Side-chain substitutions in a nanobody against a META domain protein

A tryptophan in a helical stretch, flanked by loops and strands, stood at the centre of this site on a META domain-containing protein from Bacteroidota. All structures were computed, and each change in binding reflects how a prediction model rated that variant's interface, with nothing measured.

Target sequence: MKTPFLIVVLVLFTLNGCNTANNADDIEGYYTGTFQRGEIISNVTLNLNGKNFSGESDIAKFPAICNGNFTILNDMVTFDNLCPWTAEFDWSLILSNEWHFTIDYNKLTLTNSIGDIYILTK

Starting nanobody: QVQLVESGGGLVQPGGSLRLSCAASGFTISSANMYWVRQAPGKGPEWLSHMSGLGGITKYTDSVKGRFTISRDNAKNTLYLQMNSLKPDDTAVYYCVAYPYRHPGEKYWGQGTQVTVSS

Predicted complex (target, then binder):
Amino acid sequence: MKTPFLIVVLVLFTLNGCNTANNADDIEGYYTGTFQRGEIISNVTLNLNGKNFSGESDIAKFPAICNGNFTILNDMVTFDNLCPWTAEFDWSLILSNEWHFTIDYNKLTLTNSIGDIYILTK
Amino acid sequence: QVQLVESGGGLVQPGGSLRLSCAASGFTISSANMYWVRQAPGKGPEWLSHMSGLGGITKYTDSVKGRFTISRDNAKNTLYLQMNSLKPDDTAVYYCVAYPYRHPGEKYWGQGTQVTVSS
């Protein structure tokens, strides 16, 4: 039997005993997994912390993650990539813009409108 | 049927300006990620600018930042690239590229418009 922080105590939130339904809180973490476009798959890392993201790919610029900010609305996450990118690669590979996300415990899946998929585990 | 038609290119002297247009049909440009890409003779494609469909996010590569401005008119379903302070190195064929939200896995290129900057 777990008492929420609370007693209520004056504790306005509970880091340990609170089950919030806030998708932003569920999405945070340090993830590893894969990115896939068509038949090509790369290994990636993605850290989502606060309003910031950062990450890497084992195939250069496939995808291009680097770092930036993210915001969440319902089941969509929007990435604003803040890194300077050179002109000599396909910019649709930059982690930016809107992605649909789903969360199943420690698994985060991101899909976008052109069919790219991140499958991530923390 | 998705179609992109660029226009507005031409011959201009260094320091001049041009406004490129990309008229889209078959999809709504506010429901697509849009890009301007150029290719000079003997060189690979150079991705210049980006505008997201919904987020209002715009980005530019360093070589054009401050000189080029991407914009759109949703009522005319048209993307624009305002190019100021043109240099001979800007000589290229300019393409607009679209990734429409309802066409997963597909990207569309226009046929391009020639921009030539020379004295």

Numbering runs sequentially along each chain, without an antibody scheme. The tryptophan, target W91, lay against binder Y35, W47, H50 and T61. Nearby, binder K59 and K107 formed salt bridges with target D80 and D90, while CDR3 covered target S113 and I114. Each design was compared with the parent, the best sequence up to that point.

1. The first design changed S to Y at position 52 in CDR2, where the serine grazed target N97. The substitution was predicted to be damaging. No reliable binding arrangement emerged, perhaps because the ring needed more room than the serine had occupied.

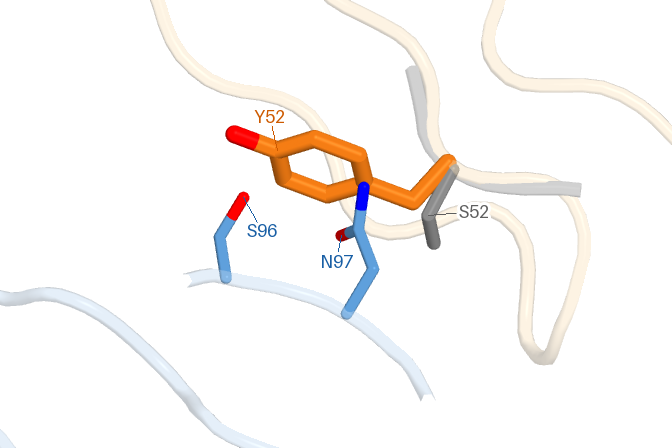
S to Y at position 52, overlaid on the parent's pose near target S96 and N97, with the old side chain gray, the new one orange and target residues blue. Throughout, dashed lines are the polar contacts of just the one model drawn; the text goes by what most predictions agree on, which may be fewer bonds.

2. G to L at position 55 replaced a CDR2 glycine that brushed target E98. Computed binding went down, and the nanobody's placement became uncertain. Glycine permits backbone angles that leucine disfavors, which the loop may have needed.

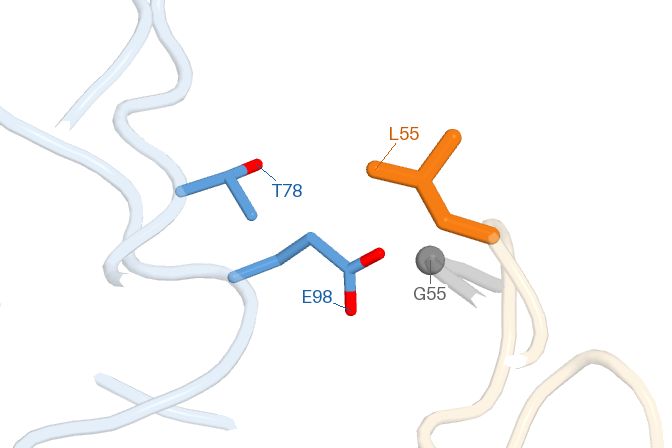
G to L at position 55, with target T78 and E98.

3. This design combined I to L at position 57 in CDR2 with Y to M at position 99 in CDR3. The isoleucine rested on target D80, and the tyrosine lay against target S92 and I114, hydrogen-bonding to the serine. The pair was predicted to weaken binding and gave no dependable pose. Either altered branching or the loss of a flat ring could have spoiled the fit.

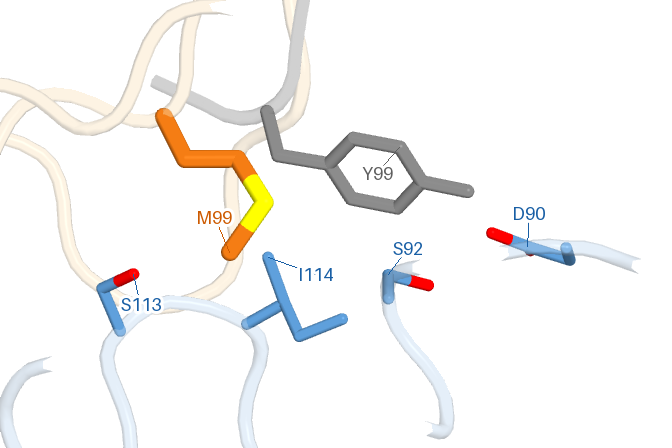
Y to M at position 99, with target D90, S92, S113 and I114.

4. Y to K at position 99 came with G to L at position 105. Both were in CDR3, where Y99 met target S92 and I114, and G105 shared a backbone hydrogen bond with that isoleucine. The design was predicted to destabilize the complex, and its docking was unresolved. A charge beside a nonpolar surface or a less flexible loop might have been responsible.

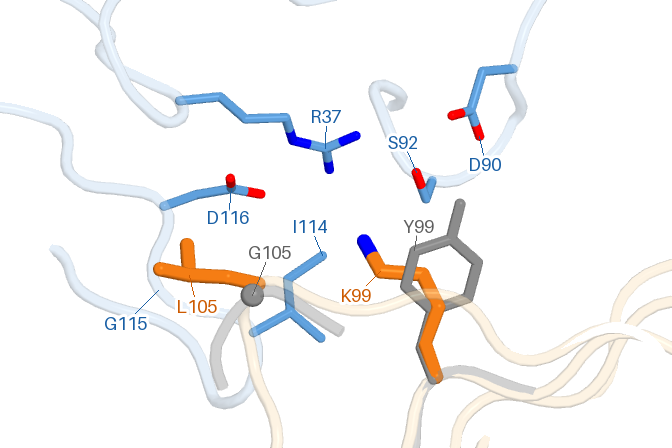
Y to K at position 99 and G to L at position 105, overlaid on the parent's pose near target R37, D90, S92 and I114.

5. S to T at position 52 added a methyl group to the serine at the edge of target N97. This was predicted to diminish binding, with no trustworthy pose. Since tyrosine had also fared poorly, the position may have had little spare room.

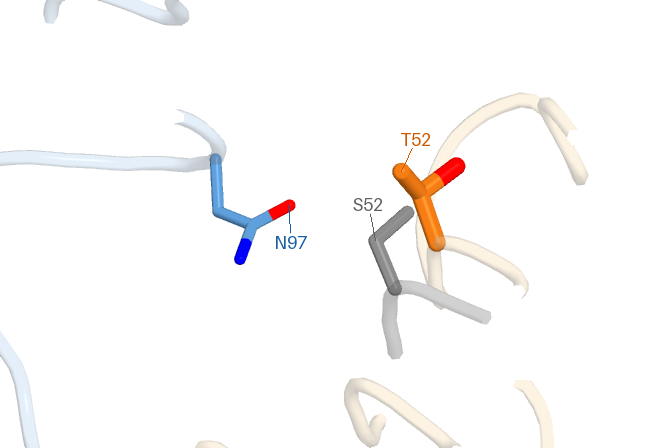
S to T at position 52, with target N97.

6. Y to M at position 35 in CDR1 accompanied Y to T at position 99. The first tyrosine lay on target W91 and S92, the second on target S92 and I114. Computed binding went down, and no clear arrangement was found. Removing both rings probably left this patch poorly covered, though their separate contributions were unknown.

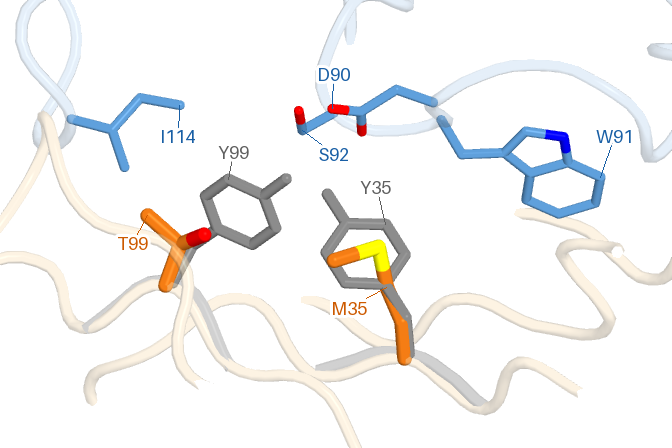
Y to M at position 35 and Y to T at position 99, overlaid on the parent's pose near target D90, W91, S92 and I114.

7. Y to F at position 101 removed the hydroxyl from a CDR3 ring resting on target S113. The substitution was predicted to be advantageous, and this design became the parent. F101 kept the contact, while framework W47 gained packing against target A87 and a hydrogen bond to the backbone of target F89. The hydroxyl was apparently dispensable, and the distant gains suggested that the nanobody had settled differently.

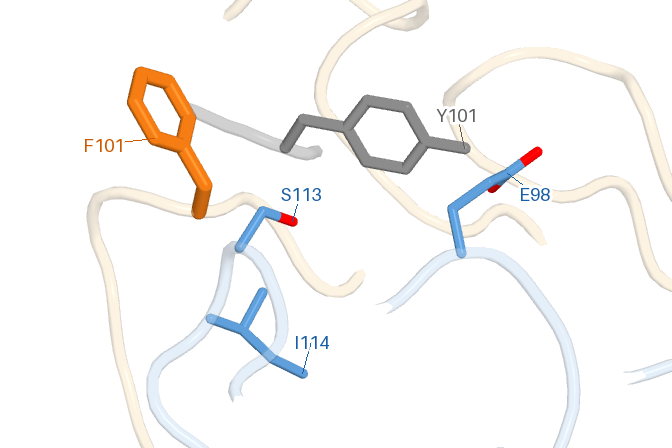
Y to F at position 101, with target E98, S113 and I114.

8. P to Y at position 100 replaced a CDR3 proline in marginal contact with target I114. Computed binding went down sharply, leaving the pose in doubt. Proline restricts the backbone and may have held the neighbouring rings in position.

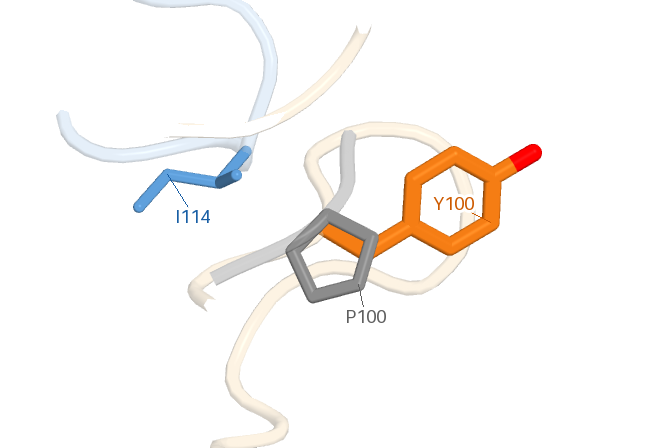
P to Y at position 100, overlaid on the parent's pose near target I114.

9. L to I at position 54 reshaped a CDR2 side chain lying against target E98. It was predicted to weaken binding. I54 still met that glutamate, but binder W47 lost its recent gains and binder S52 no longer packed against target N97. Branching nearer the backbone may have shifted the loop and the nanobody with it.

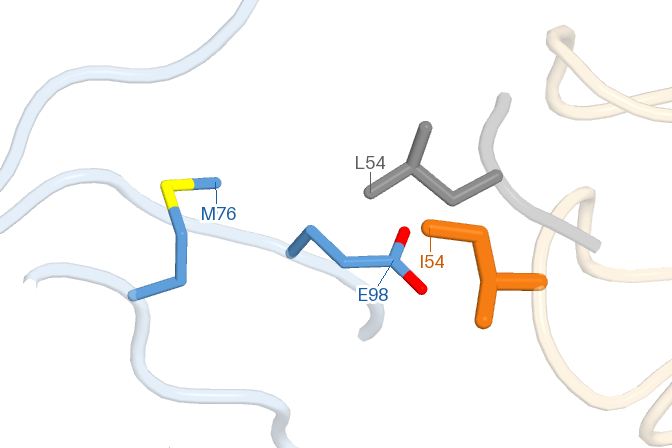
L to I at position 54, with target M76 and E98.

10. G to N at position 105 altered a glycine that, in this parent, only skimmed target I114. The design was predicted to be severely damaging and could not be placed reliably. So light a contact hardly explained this, but the loop may have needed glycine's flexibility, consistent with the earlier leucine variant.

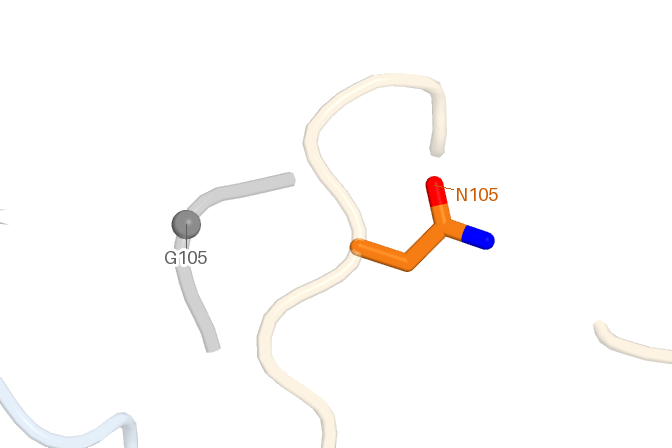
G to N at position 105, overlaid on the parent's pose, with no target residue close enough to be drawn.

11. Y to F at position 35 took the hydroxyl from the ring against target W91 and S92. This was predicted to destabilize the complex, and the binding mode became unclear. A ring alone seemed insufficient here, although the parent's contacts did not reveal why the hydroxyl mattered.

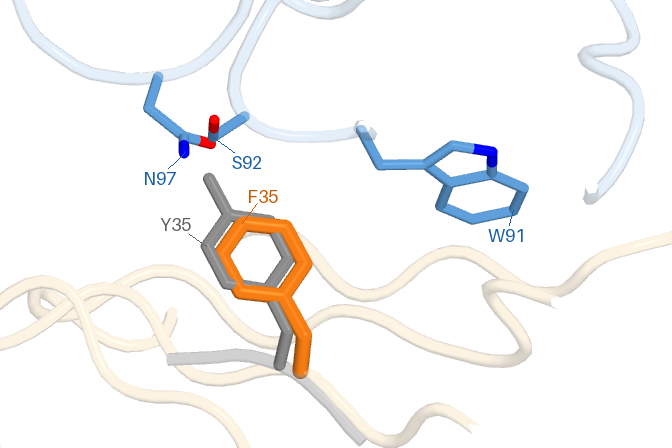
Y to F at position 35, with target W91, S92 and N97.

12. L to G at position 54 was paired with Y to F at position 99. The leucine rested on target E98, and the tyrosine by now packed only against target I114. The pair was predicted to boost binding greatly and was carried forward. G54 scarcely reached the glutamate, while F99 covered both target S92 and I114. Target W85 joined the interface, packing against binder H50 and K59 and forming a hydrogen bond through its backbone with binder T61. Less bulk in CDR2, a less polar ring in CDR3, or both may have allowed closer seating.

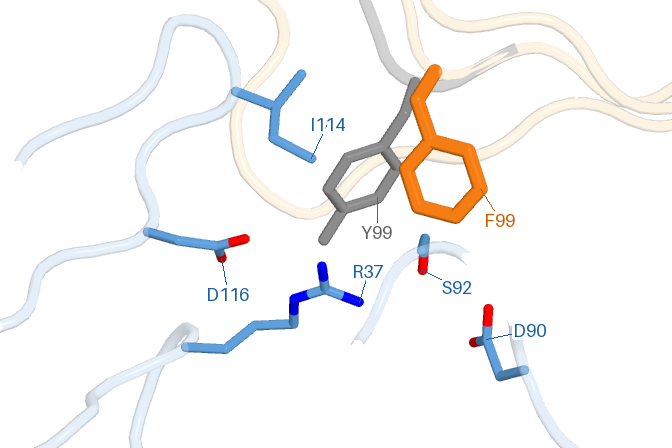
Y to F at position 99, with target R37, D90, S92, I114 and D116.

13. N to D at position 33 in CDR1 came with H to Y at position 103 in CDR3. The asparagine now only grazed target N97, and the histidine had no persistent target contact. The design was predicted to strengthen binding and became the parent. D33 hydrogen-bonded to target N97, binder F101 extended onto target I114, and Y103 also lacked a lasting contact. A carboxylate is a good acceptor for an amide, but an indirect contribution from Y103 could not be excluded.

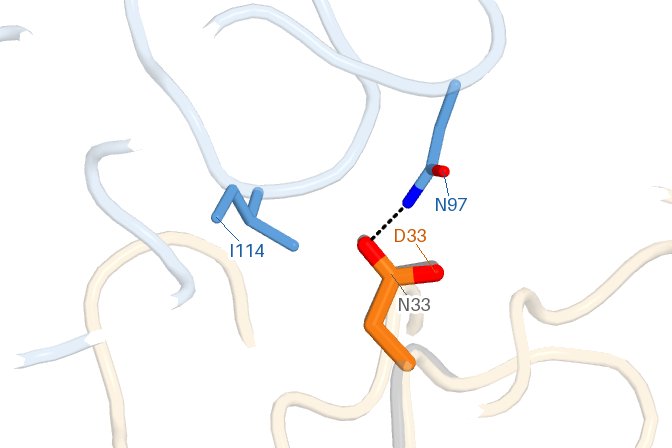
N to D at position 33, with target N97 and I114.

14. D to Q at position 33 and S to R at position 52 changed residues that respectively hydrogen-bonded to and packed against target N97. Computed binding went down steeply, with no convincing pose. The longer side chains may have crowded the asparagine, in keeping with the earlier enlargements of S52.

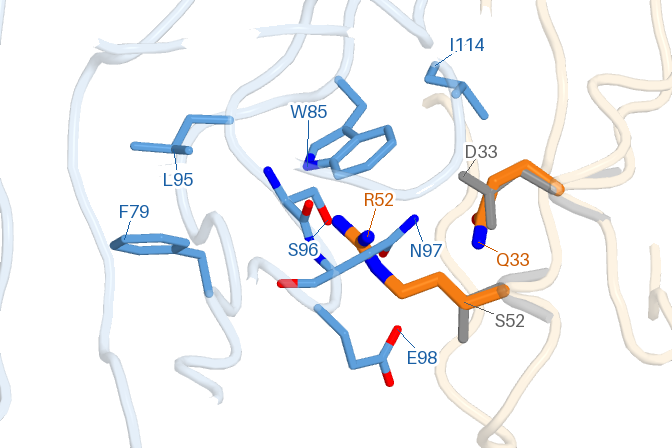
D to Q at position 33 and S to R at position 52, overlaid on the parent's pose near target S96, N97 and E98.

15. K to V at position 59 in CDR2 accompanied F to V at position 99. On the target, the lysine formed a salt bridge with D80, hydrogen-bonded to the N81 backbone and lay along W85, while the phenylalanine covered S92 and I114. The pair was predicted to diminish binding markedly, and the docking became uncertain. Valine offers neither lysine's charge and reach nor a ring's breadth, so either loss could have mattered.

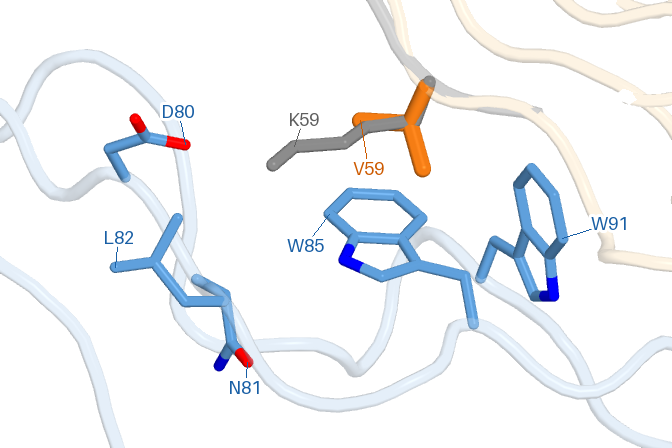
K to V at position 59, overlaid on the parent's pose near target D80, N81, L82, W85 and W91.

16. F to L at position 101 replaced the ring spanning target S113 and I114. It was predicted to weaken binding substantially. L101 kept the serine contact but lost the isoleucine, suggesting that a nonpolar side chain here also needed a ring's size and shape.

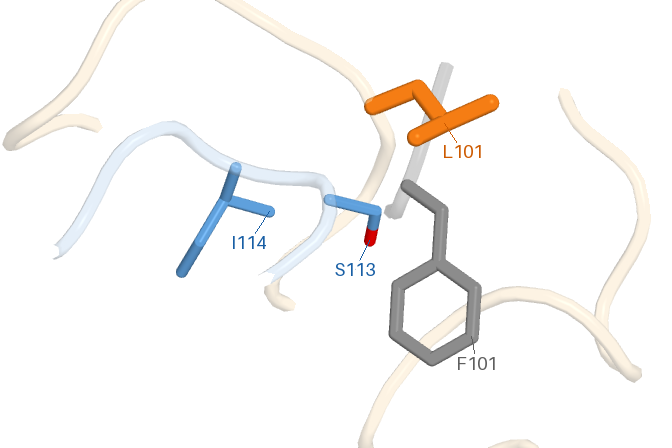
F to L at position 101, with target S113 and I114.

17. D to N at position 33 came with F to N at position 99. The aspartate hydrogen-bonded to target N97, and the ring lay on target S92 and I114. The design was predicted to be highly damaging and yielded no credible arrangement. Earlier parents had docked with N33, so the small polar residue at position 99 was the likelier cause, though it was not tested alone.

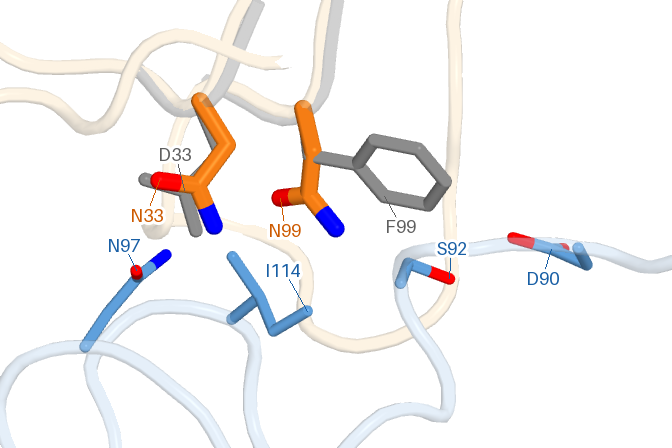
D to N at position 33 and F to N at position 99, overlaid on the parent's pose near target D90, S92, N97 and I114.

Design 13 was the best overall, carrying D33, G54, F99, F101 and Y103. Its interface was modelled with confidence, and it was predicted to bind far better than the starting nanobody.

Final nanobody: QVQLVESGGGLVQPGGSLRLSCAASGFTISSADMYWVRQAPGKGPEWLSHMSGGGGITKYTDSVKGRFTISRDNAKNTLYLQMNSLKPDDTAVYYCVAFPFRYPGEKYWGQGTQVTVSS

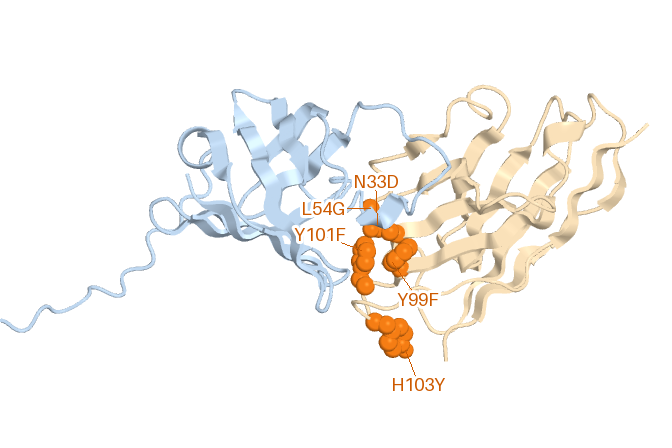
The final complex, with the target pale blue, the binder pale orange and side chains that differ from the start as orange spheres.

The predictions favored a binder that surrounded target W91 with Y35, W47, H50 and T61, keeping the hydroxyl of Y35. They favored phenylalanines at positions 99 and 101 over target S92, S113 and I114, and short polar residues, D33 and S52, beside target N97. Binder K59 and K107 supplied positive charges for target D80 and D90, though neither was tested alone. Glycine at position 54 and aspartate at position 33 had support only as members of pairs. The changes to avoid, by these predictions, were enlarging S52, replacing G55, P100 or G105, putting isoleucine at position 54, and giving up the ring at position 101 or, on evidence from paired substitutions, at position 99.